A phenylalanine near the C-terminus stood out at this binding site, where several light-chain side chains of an antibody Fv gathered around its ring. It belonged to our target, a 2Fe-2S ferredoxin from Aphanothecaceae. All structures and binding outcomes here were computed, not measured.

Here was the target: MSRTPKIDETFSVTLINEKRDLDKTILVSEREIILDIAEQEQLKLPYSCRAGACIDCLGKVVKGQVDQSEKALEFLKPDELKAGYVLLCACSPRSDCVIETHQAEELFGED

And here was the starting antibody: VH: EVQLLESGGGLVQPGGSLRLSCAASGITFDDSDRLYWVRQAPGKGLEWIGSIIDFPGINTYYADSAKGRFTISRDNSKNTLYLQMNSLRAEDTAVYYCARYYVERGTISDLWGQGTLVTVSS VL: DIQMTQSPSSLSASVGDRVTITCQASESILFGRLAWYQQKPGKAPKLLIYHESLLQSGVPSRFSGSGSGTDFTLTISSLQPEDFATYYCQQSYLGLLMKLTFGGGTKVEIK

This is the structural model for those sequences.
Amino acid sequence: MSRTPKIDETFSVTLINEKRDLDKTILVSEREIILDIAEQEQLKLPYSCRAGACIDCLGKVVKGQVDQSEKALEFLKPDELKAGYVLLCACSPRSDCVIETHQAEELFGED
Amino acid sequence: EVQLLESGGGLVQPGGSLRLSCAASGITFDDSDRLYWVRQAPGKGLEWIGSIIDFPGINTYYADSAKGRFTISRDNSKNTLYLQMNSLRAEDTAVYYCARYYVERGTISDLWGQGTLVTVSS
Amino acid sequence: DIQMTQSPSSLSASVGDRVTITCQASESILFGRLAWYQQKPGKAPKLLIYHESLLQSGVPSRFSGSGSGTDFTLTISSLQPEDFATYYCQQSYLGLLMKLTFGGGTKVEIK
Repeated sequence: MSRTPKIDETFSVTLINEKRDLDKTILVSEREIILDIAEQEQLKLPYSCRAGACIDCLGKVVKGQVDQSEKALEFLKPDELKAGYVLLCACSPRSDCVIETHQAEELFGED
Repeated sequence: EVQLLESGGGLVQPGGSLRLSCAASGITFDDSDRLYWVRQAPGKGLEWIGSIIDFPGINTYYADSAKGRFTISRDNSKNTLYLQMNSLRAEDTAVYYCARYYVERGTISDLWGQGTLVTVSS
Repeated sequence: DIQMTQSPSSLSASVGDRVTITCQASESILFGRLAWYQQKPGKAPKLLIYHESLLQSGVPSRFSGSGSGTDFTLTISSLQPEDFATYYCQQSYLGLLMKLTFGGGTKVEIK
């Protein structure tokens, strides 16, 4: 039995949205949820369900890798997943990431 | 028991104004709540009027039929959603429903009131 | 904006019948932004199906939703007395509540 606890890896997650002048890097561990840490950092990102059951928190990974919950992977269609779409309320980083935020509003909001 | 109750409907002349209220009981509105209004003219289908979302910050959205005439607001201290209707027309005659969309741990609640009738007639 | 066209506008059916109602969107529905509602006379609408095919809690399994792109179907596998109602399709994700559009409705009547 090891006496030295394992320390979770921490990644830089850069959240961007040009229309909202958002360009913020936060540190998120591999066990933490990206939306939760963004809120702790005083970033007000959209959400509703917090359980991978809606697209209010929709983001798009531009660079890097995330791990999404089983429910989020079932909610998004294969083409949507391949395009890099993620549910920020139900994902954690697996590398340094760049993620576009407010993607539901970009796709379905008024221009 | 969670309930939404609309009030403030009635008879009003064309060009008049009316304020509808939607009071919640059994819950307290918070920033996870998505609140909206839907109307239904007699014998007709459903029409979304507008929505208010308190995240991030207060955002309101309106159908084209309501823009410029109707204003949605909420007062969390009174646990109440409002619809201010101005410059009313005969075609605004309808039952007005308030509704609440809320999700907790993946469980969706789409709760509706029973409606309040607005009649716009001379 | 997206128009939703339902067929048929009304139908007559007997208890035990399989009932199929269709809804066609003027543009492709992305990210599963399609729901079905039931409304009985004098009552508020009730959500049956969200995200194209997911059953709302408490809705009997005889209701099912299918389809993708522009063409969607609500099926009642064995019509029950309590199912005589008007049914509406609706586009837009409920949590975003932006640019919602209902179909014209389908009235299911007793034969």

Numbering ran sequentially along each chain, making that phenylalanine target F108. Light-chain F31 nestled between it and target I55, L58, L76, E80, Y85 and L107, while heavy-chain R34 formed a salt bridge with target D56.

## Mutant 1

We begin with light-chain R33V, H51Y and Y93F. R33 had rested against target F108, H51 had hydrogen-bonded to the backbone of target F75, and Y93 to that of target A53 and C54.

The mutant was predicted to bind far more loosely than the start, which remained the current lead. No reliable pose emerged. Lost hydrogen bonds were a possible cause, but the substitutions could not be separated.

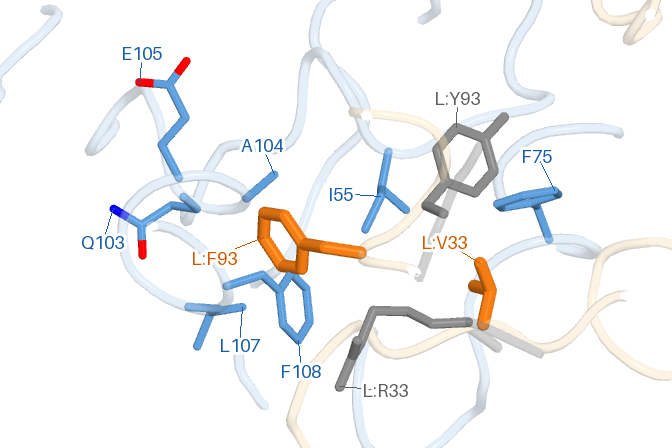
Light-chain Y93F and R33V laid onto the earlier pose, with old side chains gray, new ones orange, and target residues including I55 and F108 blue. The close-ups each come from a single predicted structure, whose polar contacts are dashed; the text goes by what most predictions agree on, which may be fewer bonds.

## Mutant 2

Heavy-chain V103F came with light-chain F31Y. V103 had touched target C49, and F31 had filled its largely hydrophobic pocket.

Against the target, the pair made for a much worse predicted binder, with no dependable placement. Both side chains grew, so crowding was plausible at either site.

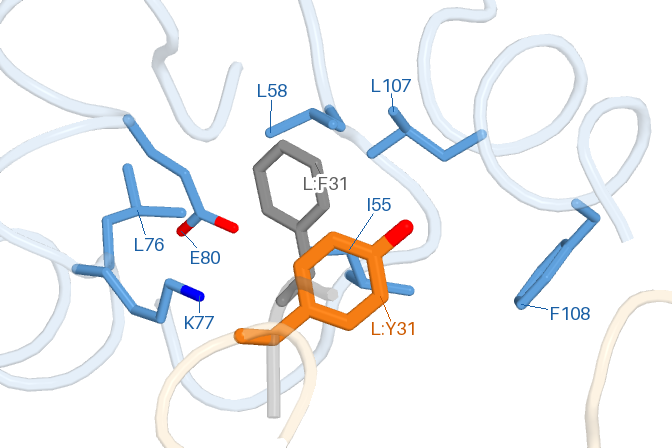
Light-chain F31Y among target I55, L58, L76 and F108.

## Mutant 3

Next were heavy-chain G106S and light-chain R33L and M98L. G106 had only grazed target C49, A51, A53 and K71, while R33 lay against target F108 and M98 against target G109.

According to the prediction, this mutant held the target better, and it became the current lead. S106 hydrogen-bonded to target K71, L33 reached target I55 as well as F108, and L98 made no lasting contact. Leucine probably suited that greasy patch better than a charged arginine, though its share of the gain was unknown.

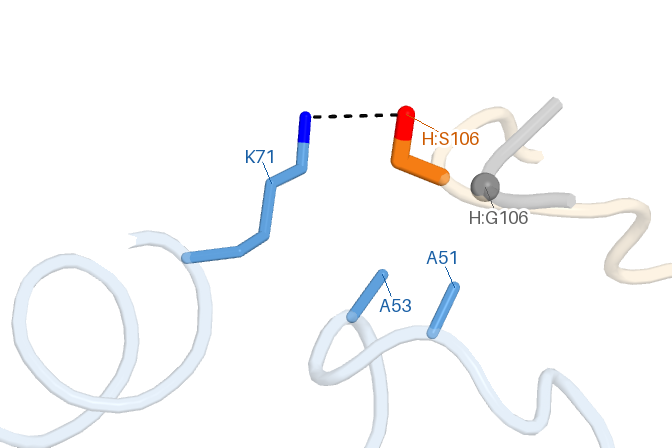
Heavy-chain G106S beside target A51, A53 and K71.

## Mutant 4

Heavy-chain R34L and light-chain H51R changed the residues that engaged target D56 and F75, respectively.

Computed binding was far looser than for the current lead, and the pose was uncertain. Leucine could not form the salt bridge, which may have contributed.

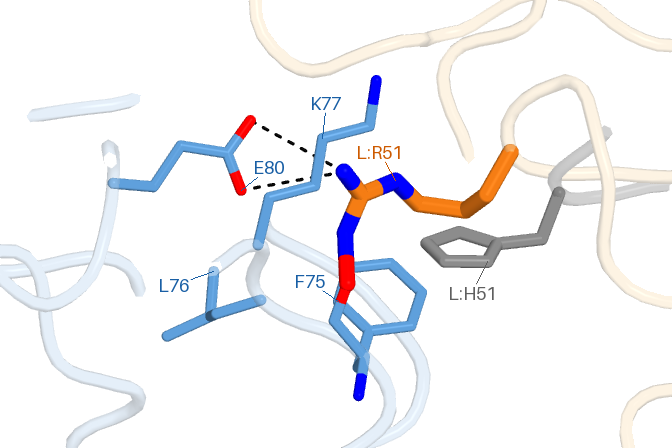
Light-chain H51R near target F75, K77 and E80.

## Mutant 5

Here light-chain H51R was paired with light-chain G32S. H51 had sat against target F75, and G32 had brushed target K77 and E80.

This made for a much worse modelled binder, without a trustworthy pose. Arginine may have fitted poorly near the positive target K77, but H51R was never tested alone.

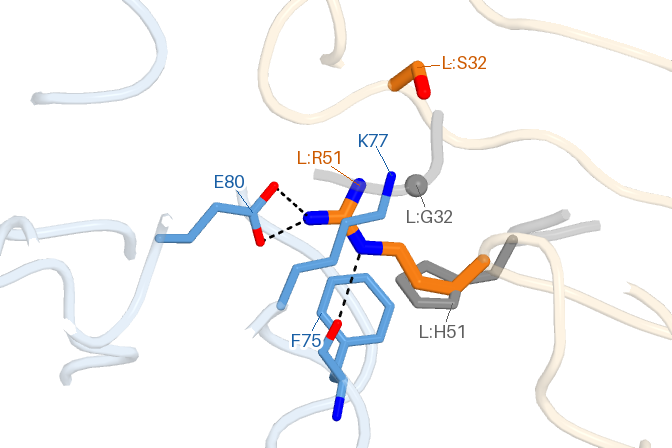
Light-chain H51R and G32S with target F75, K77 and E80.

## Mutant 6

Heavy-chain F55L joined light-chain G32I and L33Y. F55 had leaned on target Y47, G32 had skimmed target K77 and E80, and L33 had covered target I55 and F108.

The prediction had this mutant holding the target far less well, and could not place it reliably. Added bulk next to light-chain F31 was one possible reason.

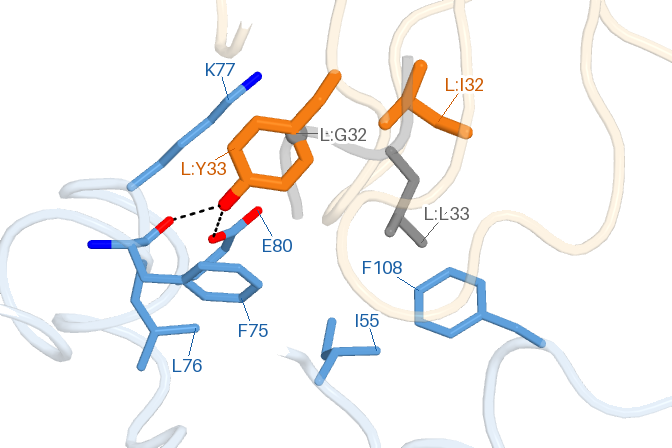
Light-chain L33Y and G32I near target I55, K77, E80 and F108.

## Mutant 7

This mutant combined heavy-chain I53R and S106G with light-chain L94I. I53 had lacked a steady partner, S106 had bonded to target K71, and L94 had scarcely reached target I55 and D56.

Expected binding was on par with the current lead, which stayed. R53 gained a salt bridge to target D56, G106 lost the K71 bond, and I94 grazed target C54. Gain and loss may have cancelled.

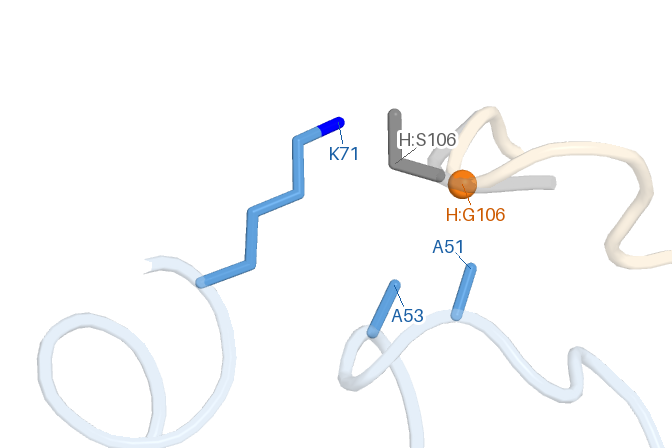
Heavy-chain S106G beside target A51, A53 and K71.

## Mutant 8

Then came light-chain Y93I and L98N. In the current lead, Y93 rested on target F108, while L98 had no regular contact.

Against the target, these made for a better predicted binder, and both were carried forward. N98 hydrogen-bonded to the backbone of target F108, while I93 made no persistent contact. Light-chain L96 gained target E105, and light-chain K99 lost target E110. The amide plausibly offered the target backbone a partner that leucine could not, although either substitution could have helped.

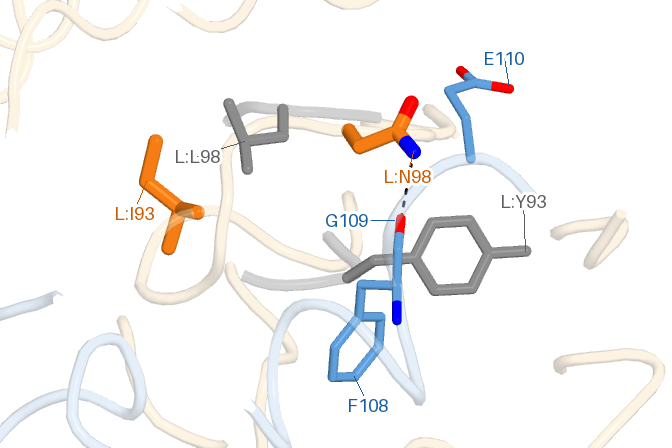
Light-chain L98N and Y93I with target F108, G109 and E110.

## Mutant 9

Heavy-chain R34T accompanied light-chain F31H. R34 had engaged target D56 and the Y47 backbone, and F31 had occupied its pocket.

According to the prediction, the hold on the target was far weaker, with no convincing pose. Threonine was probably too short to replace arginine, and histidine perhaps too polar for the pocket.

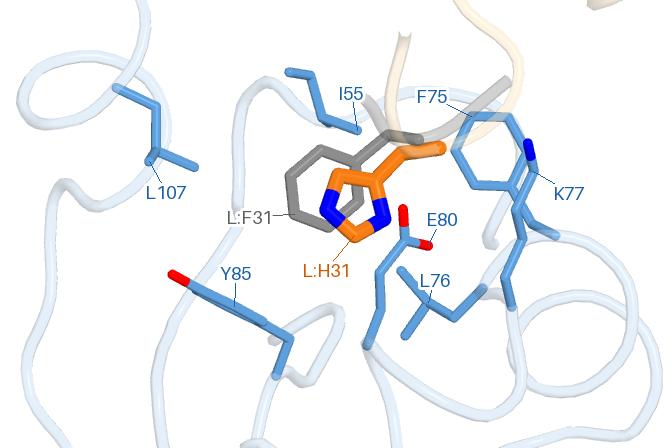
Light-chain F31H laid onto the earlier pose, among target I55, L76, Y85 and L107.

## Mutant 10

Heavy-chain S106G was tried with light-chain L96F. S106 had bonded to target K71, and L96 had lain across target A104, E105 and F108.

Predicted binding roughly matched the current lead, so neither was kept. F96 preserved those contacts and added target G109, perhaps offsetting the lost hydrogen bond. Alternatively, that bond mattered little.

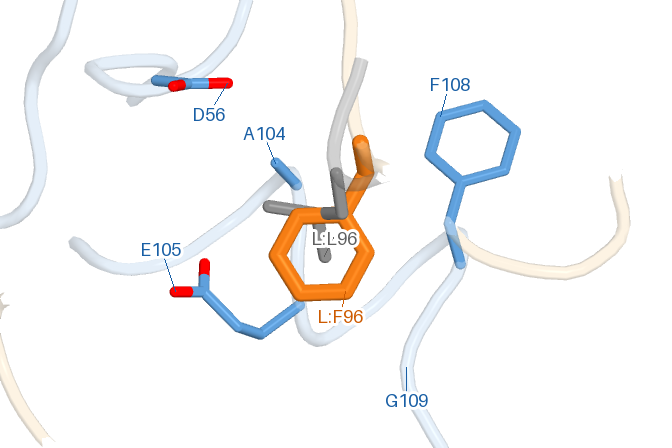
Light-chain L96F against target A104, E105, F108 and G109.

## Mutant 11

Heavy-chain R34K and S106E went in with light-chain F31Y. R34 had held target D56 and Y47, S106 target K71, and F31 the pocket around target L58.

Together they made for a far worse computed binder that found no settled pose. Both mutants carrying F31Y fared badly, hinting that the pocket disfavored a hydroxyl, though each had other substitutions.

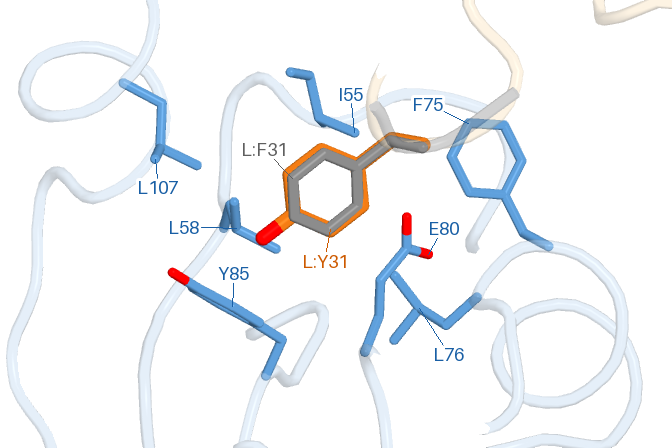
Light-chain F31Y laid onto the earlier pose, among target I55, L58, L76 and Y85.

## Mutant 12

Light-chain F31L, G32R and L96A followed. F31 had filled the pocket, G32 had brushed target K77, and L96 had covered target A104, E105 and F108.

The modelled antibody was much worse at holding the target, and its placement was unreliable. Shrinking two hydrophobic side chains may have cost packing, or arginine may have crowded the loop.

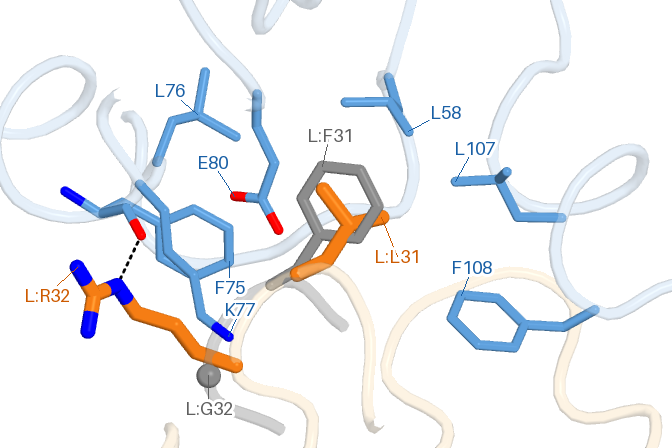
Light-chain F31L and G32R near target L58, K77, E80 and F108.

## Mutant 13

Heavy-chain F55M was combined with light-chain G95P. F55 had touched target Y47, while G95 only just reached target I55 and D56.

Binding was predicted to be about level, and the current lead stood. M55 met target P46 and D56 instead, and P95 settled against target I55 and D56. Both positions apparently allowed some repacking.

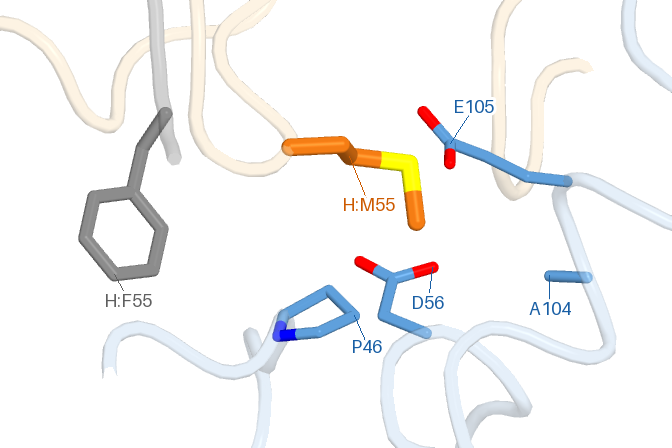
Heavy-chain F55M near target P46 and D56, with the old binder laid onto the new pose.

## Mutant 14

Light-chain L33Y and L96G replaced two leucines on target F108. L33 had also touched target I55, and L96 target A104 and E105.

The result was a far worse predicted binder. Y33 hydrogen-bonded to the target I55 backbone and traded F108 for F75, G96 lost steady contact, and the pose shifted. Uncovering target F108 probably outweighed the new bond.

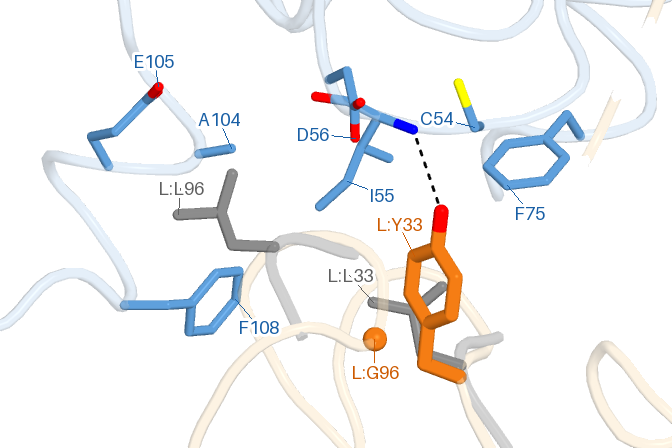
Light-chain L33Y and L96G with target I55, F75, A104 and F108.

## Mutant 15

Heavy-chain R34L was paired with light-chain L30P. R34 had bonded to target D56 and Y47, and L30 had touched target F108.

According to the prediction, this mutant held the target far less well than the current lead. P30 still touched target F108, but L34 had no stable partner, and light-chain N98 lost its hydrogen bond. Those missing polar contacts were a likely cause, though proline might also have distorted its loop.

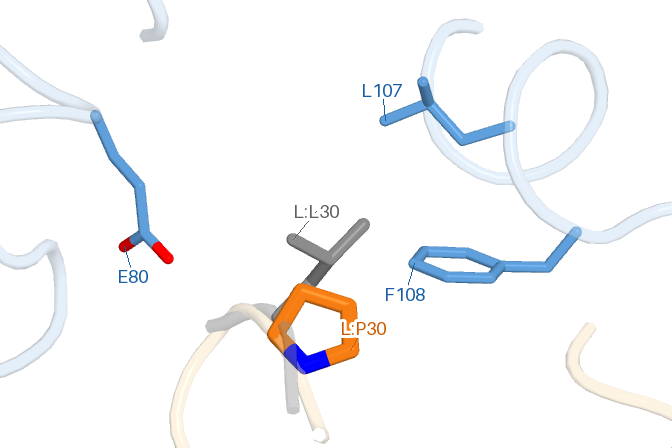
Light-chain L30P beside target E80, L107 and F108.

## What the predictions favored

The best design was mutant 8, carrying heavy-chain G106S and light-chain R33L, Y93I and M98N relative to the start. It was predicted to bind far better than the starting antibody, with moderate confidence in its interface.

Its sequence was: VH: EVQLLESGGGLVQPGGSLRLSCAASGITFDDSDRLYWVRQAPGKGLEWIGSIIDFPGINTYYADSAKGRFTISRDNSKNTLYLQMNSLRAEDTAVYYCARYYVERSTISDLWGQGTLVTVSS VL: DIQMTQSPSSLSASVGDRVTITCQASESILFGLLAWYQQKPGKAPKLLIYHESLLQSGVPSRFSGSGSGTDFTLTISSLQPEDFATYYCQQSILGLLNKLTFGGGTKVEIK

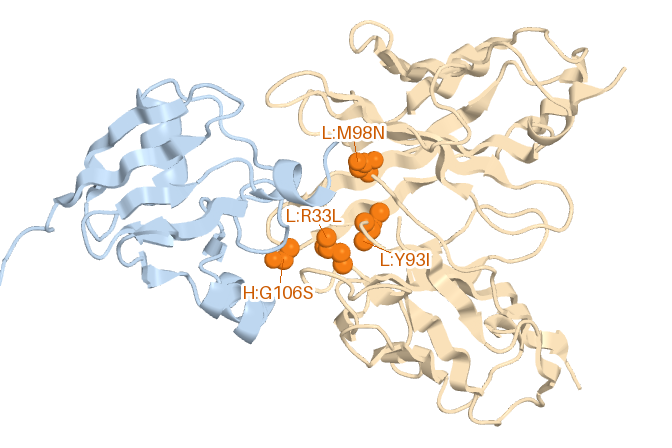
The final complex, with the target pale blue, the binder pale orange, and side chains differing from the start as orange spheres.

So what did this target want? The predictions favored a hydrophobic center, with phenylalanine at light-chain 31 in the pocket and leucines at light-chain 30, 33 and 96 around target F108. Phenylalanine also seemed acceptable at light-chain 96.

Around that center, they favored polar partners: heavy-chain R34 for target D56, light-chain H51 and N98 for the target backbone, and light-chain E52 for target K77. The bond from heavy-chain S106 to target K71 appeared more dispensable.

Because substitutions always came in groups, the warnings remained inferences. Still, the predictions went strongly against every mutant that replaced heavy-chain R34 or light-chain F31, G32 or H51, put tyrosine at light-chain 33, or shrank light-chain L96.